# Editing a nanobody against MinC

The target is the septum site-determining protein MinC from Pseudomonadota, which helps bacteria place their division site. The surface in question is built mostly from strands, with adjoining loops and a small contribution from a helix.

Target sequence, possibly a single domain of the protein: AASGGLMLKAPLRSGKAIVHPDGDVIVLGSVASGSEIIAAGSIHVYGTLRGRASAGALGNRGARIFCRKNEAELLAVDGWYVTAEEMEGVSRGKPVQAFLDGDALRVSTLS

Starting binder, a nanobody of 125 residues: QVQLVESGGGSVQAGGSLRLSCAASGYISDAKIVGWFRQAPGKEREGVAALFNTYDVTYYADSVKGRFTVSLDNAKNTVYLQMNSLKPEDTALYYCAAWGYPTPGSLGRKIPDYWGQGTQVTVSA

All structures and binding effects here are computed, and would need experiments to confirm them. Numbering is sequential along each chain and follows no antibody scheme.

At the start, the binder's CDR2 loop sets Phe52, Tyr55, Val57 and Tyr59 against a hydrophobic patch around the target's Val19, Pro21, Ile38 and Leu58. Its CDR3 loop makes backbone hydrogen bonds with the target's Gly79 and Tyr81. Each variant is made from, and compared with, the best design so far, called the working design.

## D56G

Does D56G make this binder stickier to MinC?

Prediction: No, about equally sticky. Neither the binder's Asp56 in CDR2 nor the glycine replacing it makes a lasting target contact, which may be why losing the charge matters so little. The starting sequence remains the working design.

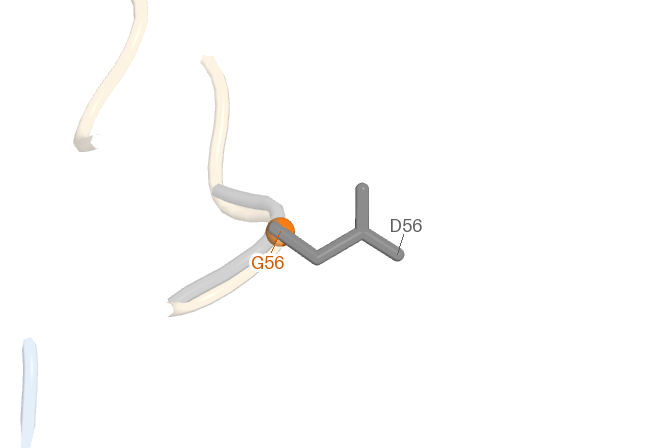
D56G, with the old side chain in gray and the new residue in orange; target residues, blue in close-ups, are too distant to appear. Here and below, any dashes link polar atoms that lie close in one sampled model; the text counts only contacts that most of the models share.

## A50S, Y59E and K110V

Might A50S, Y59E and K110V make this a weaker binder?

Prediction: Yes, much weaker. Beforehand, the binder's Ala50 grazes target Leu58, its Tyr59 covers target Pro21 and Leu58, and its Lys110 lies against target Gly79 and Trp80. The variant cannot be placed reliably, so its contacts are unknown. Glutamate plausibly suits the hydrophobic patch poorly, but any of the edits could contribute. None is kept.

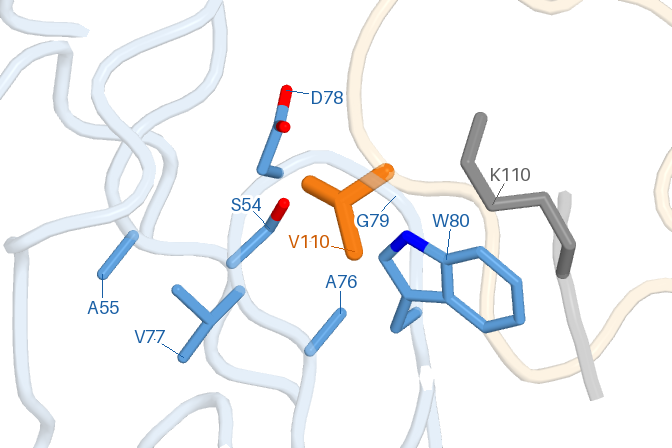
K110V, overlaid on the earlier pose, near target Asp78, Gly79 and Trp80.

## Y59V, T103W and K110D

Y59V, T103W and K110D would impair recognition of MinC. True?

Prediction: True, and severely. Binder Tyr59 and Lys110 are replaced again, along with Thr103, which has a backbone hydrogen bond to target Tyr81. No dependable bound arrangement emerges. Valine may cover too little of the patch, and aspartate may be unwelcome near target Asp78. The working design stands.

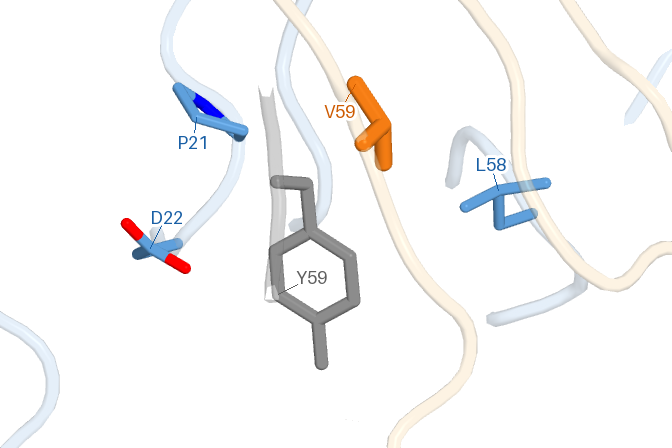
Y59V beside target Pro21, Asp22 and Leu58.

## K110I

Is the K110I variant worth synthesizing if the goal is tighter binding?

Prediction: No, it probably binds worse. Binder Lys110 rests against target Gly79 and Trp80, and this single edit leaves the binding mode uncertain. Lysine's long, flexible chain may fit where branched isoleucine cannot. Its charge might also suit nearby target Asp78, although no salt bridge is seen. Lysine stays.

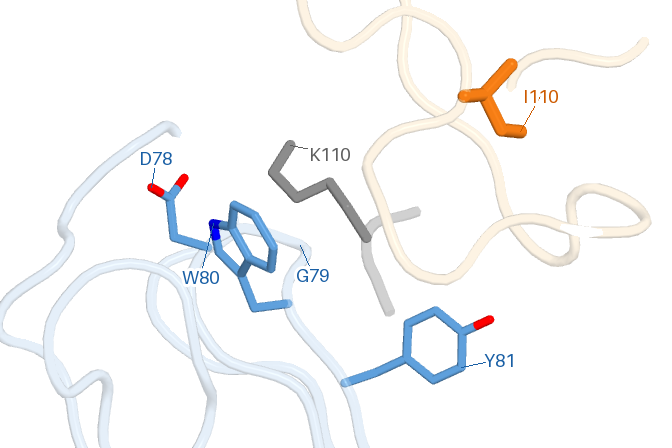
K110I, overlaid on the earlier pose, with target Asp78, Gly79, Trp80 and Tyr81.

## S106I, G108W and I111L

Do S106I, G108W and I111L make the binder stickier?

Prediction: No, far less sticky. In the working design, Ser106 has no lasting contact, Gly108 skims target Trp80 and Asp103, and Ile111 leans on target Tyr81 while pairing backbones with target Gly79. The variant finds no convincing placement. Added bulk could distort this stretch of CDR3, though the edits cannot be judged separately. All are dropped.

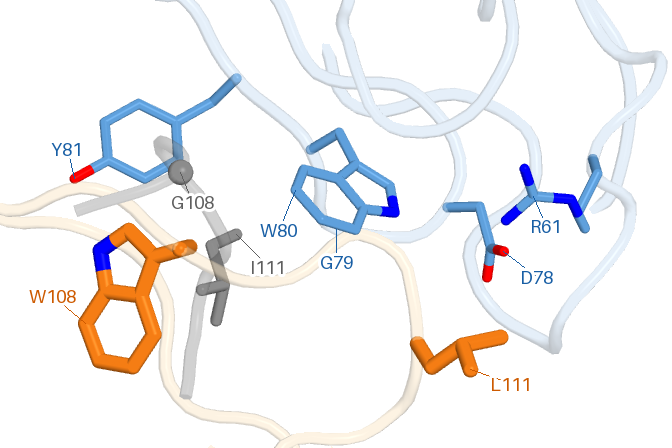
G108W and I111L, overlaid on the earlier pose, near target Gly79, Trp80 and Tyr81.

## S29D, W99L and Y101I

Can you tell whether S29D, W99L and Y101I make a weaker binder?

Prediction: Not weaker; much stronger, in fact. None of the three original residues holds a steady contact. Now the binder's Ile101 sits against target Ile38 and its Leu99 brushes target Ala57 and Leu58, while its Asp29 stays off the interface. Smaller aliphatic side chains may settle onto this hydrophobic surface more easily than the rings do.

Elsewhere, binder Ile33, Tyr55 and Pro102 gain contact with target Leu58, Glu36 and Ala76, respectively. The binder gives up its Lys32 salt bridge to target Glu36, its Tyr55 contact with target Ala17 and its Thr103 hydrogen bond to target Tyr81. The edits share the credit, and all three enter the working design.

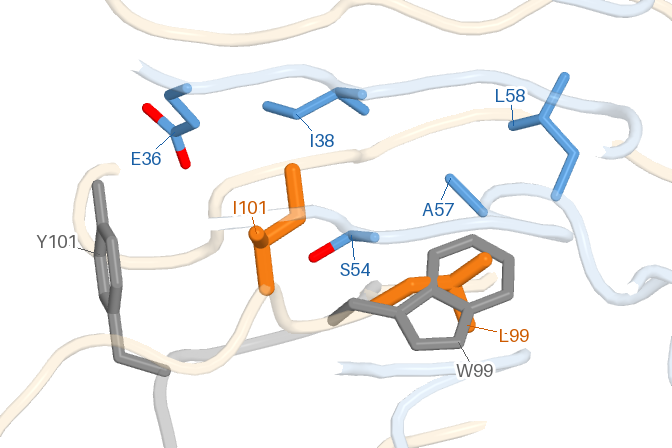
Y101I and W99L, with the old binder overlaid on the new pose, near target Ile38, Ala57 and Leu58.

## T54R

Suppose someone claims that T54R impairs recognition. Is that true?

Prediction: Not true; recognition stays steady. Neither threonine nor arginine at this CDR2 position engages MinC consistently, so the added charge has no evident partner. The edit is not adopted here.

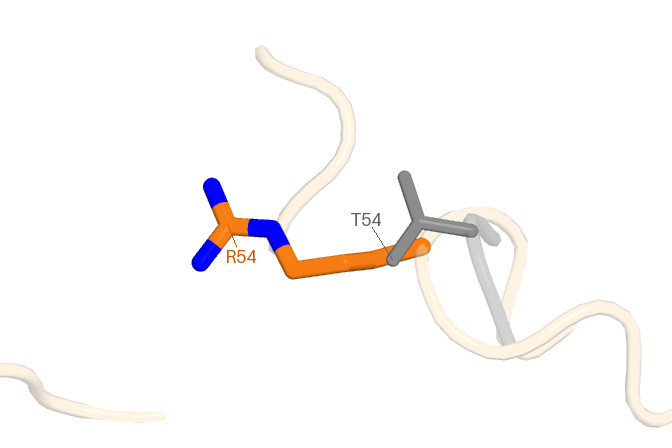
T54R, with no target residue near enough to draw.

## I33V, S106A and G108E

For tighter binding, is a variant with I33V, S106A and G108E worth making?

Prediction: No, it probably binds worse. Binder Ile33 in CDR1 reaches target Ala57 and Leu58, whereas the shorter valine reaches only Leu58. At target Tyr81, the binder's Ala106 makes lighter contact than Ser106, and its Glu108 gains a backbone hydrogen bond while its Leu107 loses one. The thinner packing may explain the decline. These edits are set aside.

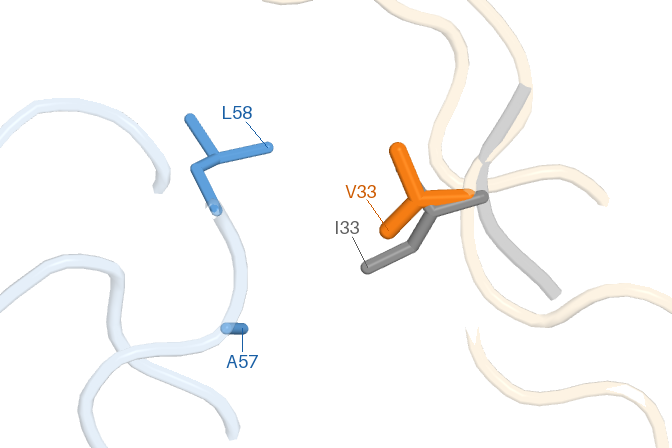
I33V beside target Ala57 and Leu58.

## L107Y, G108I and K110W

Is the binder stickier with L107Y, G108I and K110W?

Prediction: No, much less sticky. In the working design, Leu107 makes a backbone hydrogen bond to target Tyr81, Gly108 just reaches that same residue, and Lys110 meets target Gly79 and Trp80. Three larger side chains may crowd the loop, but the variant's position is too uncertain to show this. The working design is unchanged.

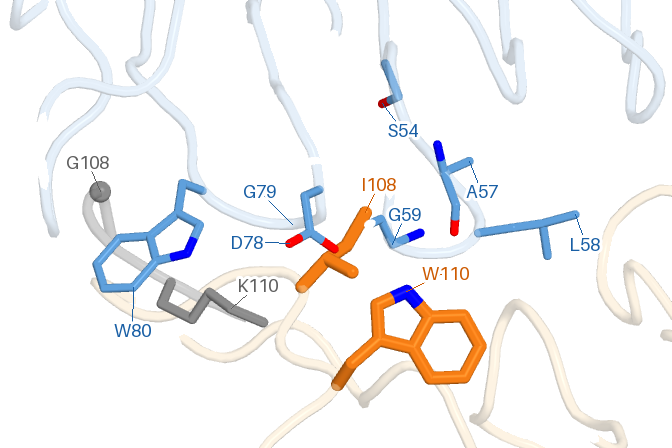
K110W and G108I, overlaid on the earlier pose, with target residues including Leu58, Gly79 and Trp80.

## T103V, R109Y and K110T

Would you expect T103V, R109Y and K110T to weaken binding?

Prediction: Yes, greatly. Binder Val103 grazes target Leu74 just as threonine does. However, binder Tyr109 and Thr110 lose the hold that arginine and lysine have on target Gly79 through Tyr81, including a backbone pairing. The hydrogen bonds from binder Leu107 and Ile111 also vanish, suggesting that the whole segment peels away. Nothing is carried forward.

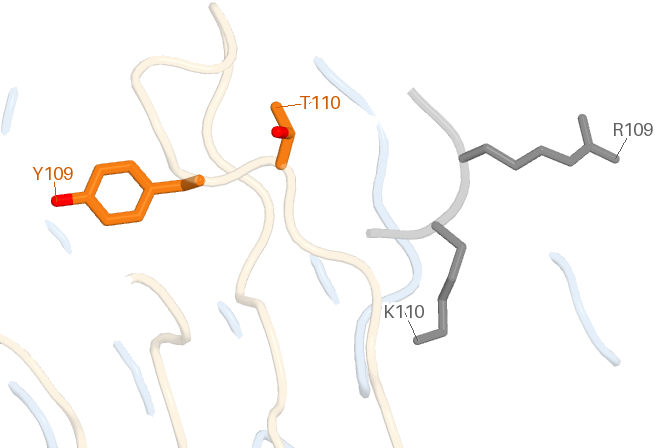
R109Y and K110T, with the old binder overlaid on the new pose and no target residue close enough to draw.

## N53I

True or false: N53I would impair recognition of the target?

Prediction: False; recognition would improve. Neither asparagine nor isoleucine at this CDR2 position keeps contact with MinC, but nearby binder Tyr55 regains target Ala17. An effect on loop shape is possible, though the contacts do not establish the cause. N53I joins the working design.

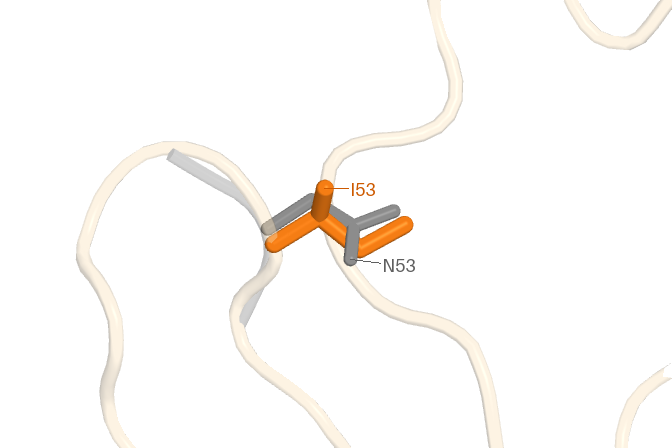
N53I, with no target residue within drawing distance.

## F52L, L107I and I111M

Do F52L, L107I and I111M merit synthesis if we want a tighter binder?

Prediction: No, the variant probably binds far worse. Binder Phe52 spans target Val19, Pro21, Ile38 and Leu58, while leucine only brushes the first two. Binder Tyr55 also loses target Ala17, although binder Tyr59 gains target Asp22. Both edited CDR3 positions keep their backbone hydrogen bonds, so the missing ring is the likeliest cause, though it is not tested alone. The variant is discarded.

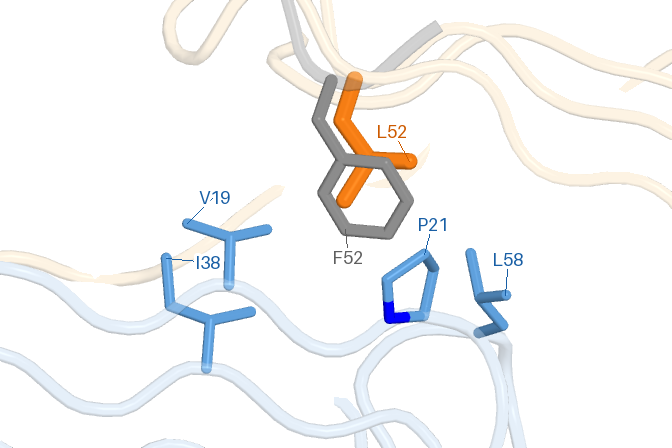
F52L among target Val19, Pro21, Ile38 and Leu58.

## R109H

Does R109H make the nanobody stickier?

Prediction: No, about equally sticky. Binder His109 keeps arginine's backbone pairing with target Tyr81, and trades contact with target Trp80 for contact and a hydrogen bond with target Glu86. The exchange appears to be even, and the working design keeps arginine.

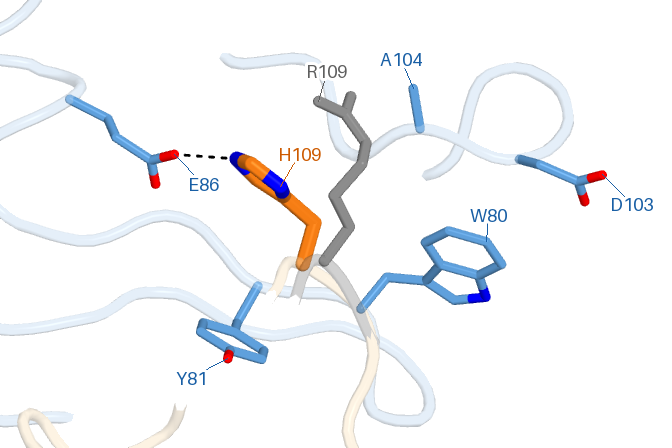
R109H near target Trp80, Tyr81 and Glu86.

## F52W, Y55W and P102Y

Could F52W, Y55W and P102Y make this a weaker binder?

Prediction: Yes, far weaker. Binder Phe52 and Tyr55 cover the hydrophobic patch, with the tyrosine also hydrogen bonding to target Glu36. Binder Pro102 nestles among target Leu74, Ala76, Gly79 and Tyr81. With all three enlarged, no trustworthy complex emerges, perhaps because these sites lack spare room. The edits are left behind.

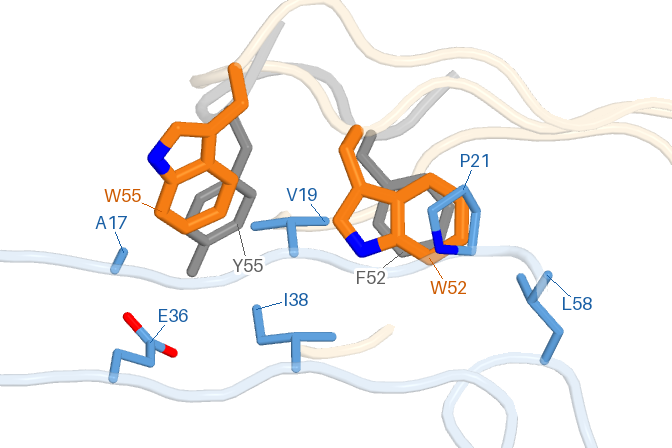
F52W and Y55W near target Val19, Pro21, Glu36 and Ile38.

## T54R, R109H and I111A

Together, T54R, R109H and I111A would impair recognition. True?

Prediction: Not true; recognition would improve. Binder Arg54 still has no lasting contact. Binder His109 again keeps the backbone bond to target Tyr81 and exchanges target Trp80 for a hydrogen bond to target Glu86. Binder Ala111 preserves isoleucine's backbone pairing with target Gly79, a bond that needs no large side chain.

T54R and R109H each make little difference alone, so the gain may come from I111A or from the combination. All three pass into the working design.

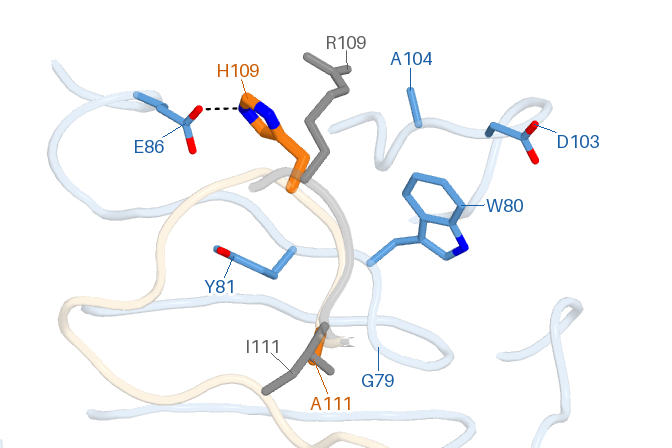
R109H and I111A alongside target Gly79, Trp80, Tyr81 and Glu86.

## Y55D, P102M and P104F

Is a variant carrying Y55D, P102M and P104F worth synthesizing for a tighter grip?

Prediction: No, it probably binds much worse. Binder Tyr55 touches target Ala17, Val19, Glu36 and Ile38. Aspartate keeps only Val19 and puts a negative charge beside Glu36, where tyrosine offers a hydrogen bond. Binder Met102 retains only target Tyr81, and binder Phe104 loses proline's contact with target Arg52. Repulsion and lost packing probably both contribute. The working design stays as it is.

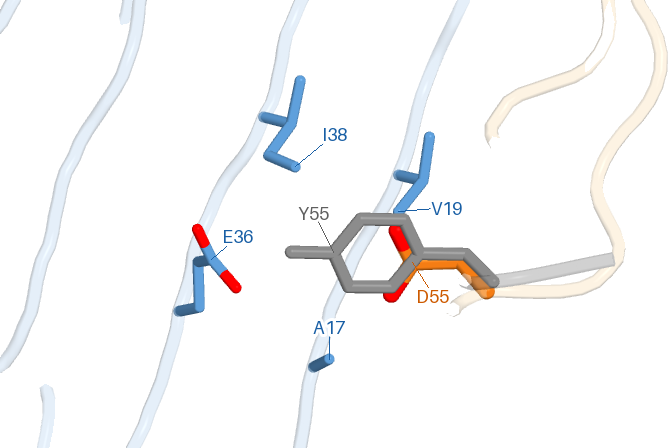
Y55D with target Ala17, Val19, Glu36 and Ile38.

## Y59L, P102I and K110L

Will Y59L, P102I and K110L make the binder stickier?

Prediction: No, far less sticky. The replaced binder residues serve three areas: Tyr59 at target Pro21 and Leu58, Pro102 around target Leu74 and Ala76, and Lys110 at target Gly79 and Trp80. The variant has no reliable placement, suggesting that hydrophobic character alone cannot replace their particular shapes. None of the edits is retained.

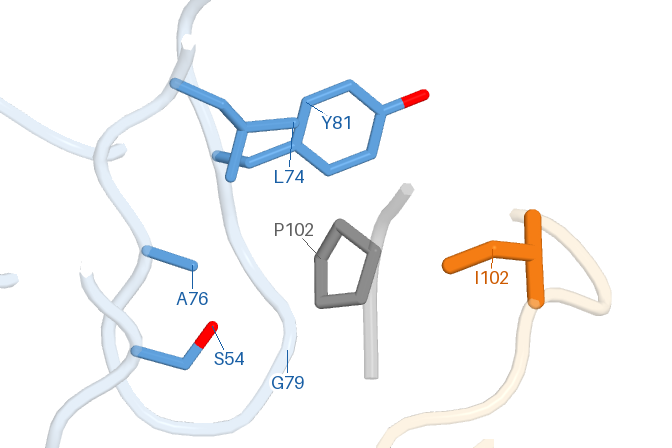
P102I, overlaid on the earlier pose, among target Leu74, Ala76, Gly79 and Tyr81.

## L107T

Might L107T leave us with a weaker binder?

Prediction: Not weaker, just equivalent. Binder Thr107 keeps leucine's backbone hydrogen bond to target Tyr81, although binder Ser106 loses its own. This position seems to act mainly through its backbone. The working design keeps leucine.

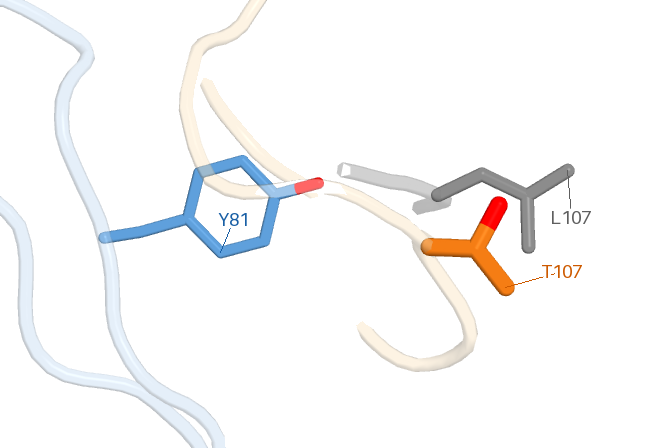
L107T beside target Tyr81.

## What MinC wants from a binder

The best design overall carries S29D, N53I, T54R, W99L, Y101I, R109H and I111A. It is predicted to bind far better than the start, and its interface is modelled with confidence.

Its sequence: QVQLVESGGGSVQAGGSLRLSCAASGYIDDAKIVGWFRQAPGKEREGVAALFIRYDVTYYADSVKGRFTVSLDNAKNTVYLQMNSLKPEDTALYYCAALGIPTPGSLGHKAPDYWGQGTQVTVSA

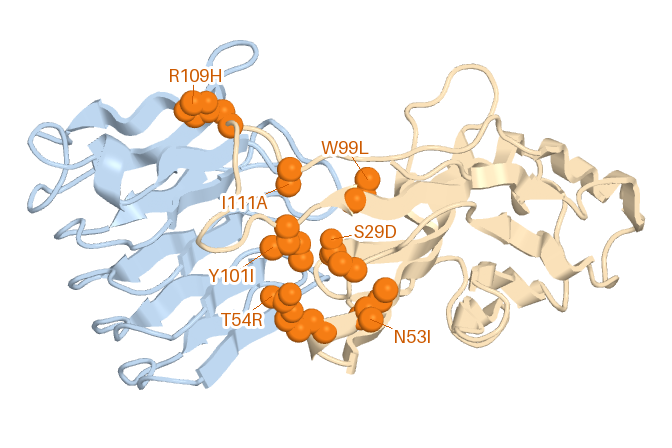
The whole final complex, with the target pale blue, the binder pale orange and side chains that differ from the start as orange spheres.

On the target's hydrophobic patch, the predictions favor the aromatic rings of binder Phe52, Tyr55 and Tyr59, with Tyr55 also hydrogen bonding to target Glu36. Around them they favor aliphatic side chains at binder Ile33, Val57, Leu99 and Ile101, plus Ile53 just off the interface.

Along target Gly79 through Tyr81, they favor a CDR3 whose backbone can lie close enough to hydrogen bond. That loop keeps compact Pro102, small Gly108 and long, positive Lys110. It accepts leucine or threonine at 107, arginine or histidine at 109, and a side chain as small as alanine at 111.

The predictions argue against acidic residues at binder positions 55 and 59, resizing its Phe52, replacing its Pro102 or Lys110, and adding bulk at its Gly108. Apart from the lysine, these cautions rest on variants with several edits, so the part played by each position remains an inference.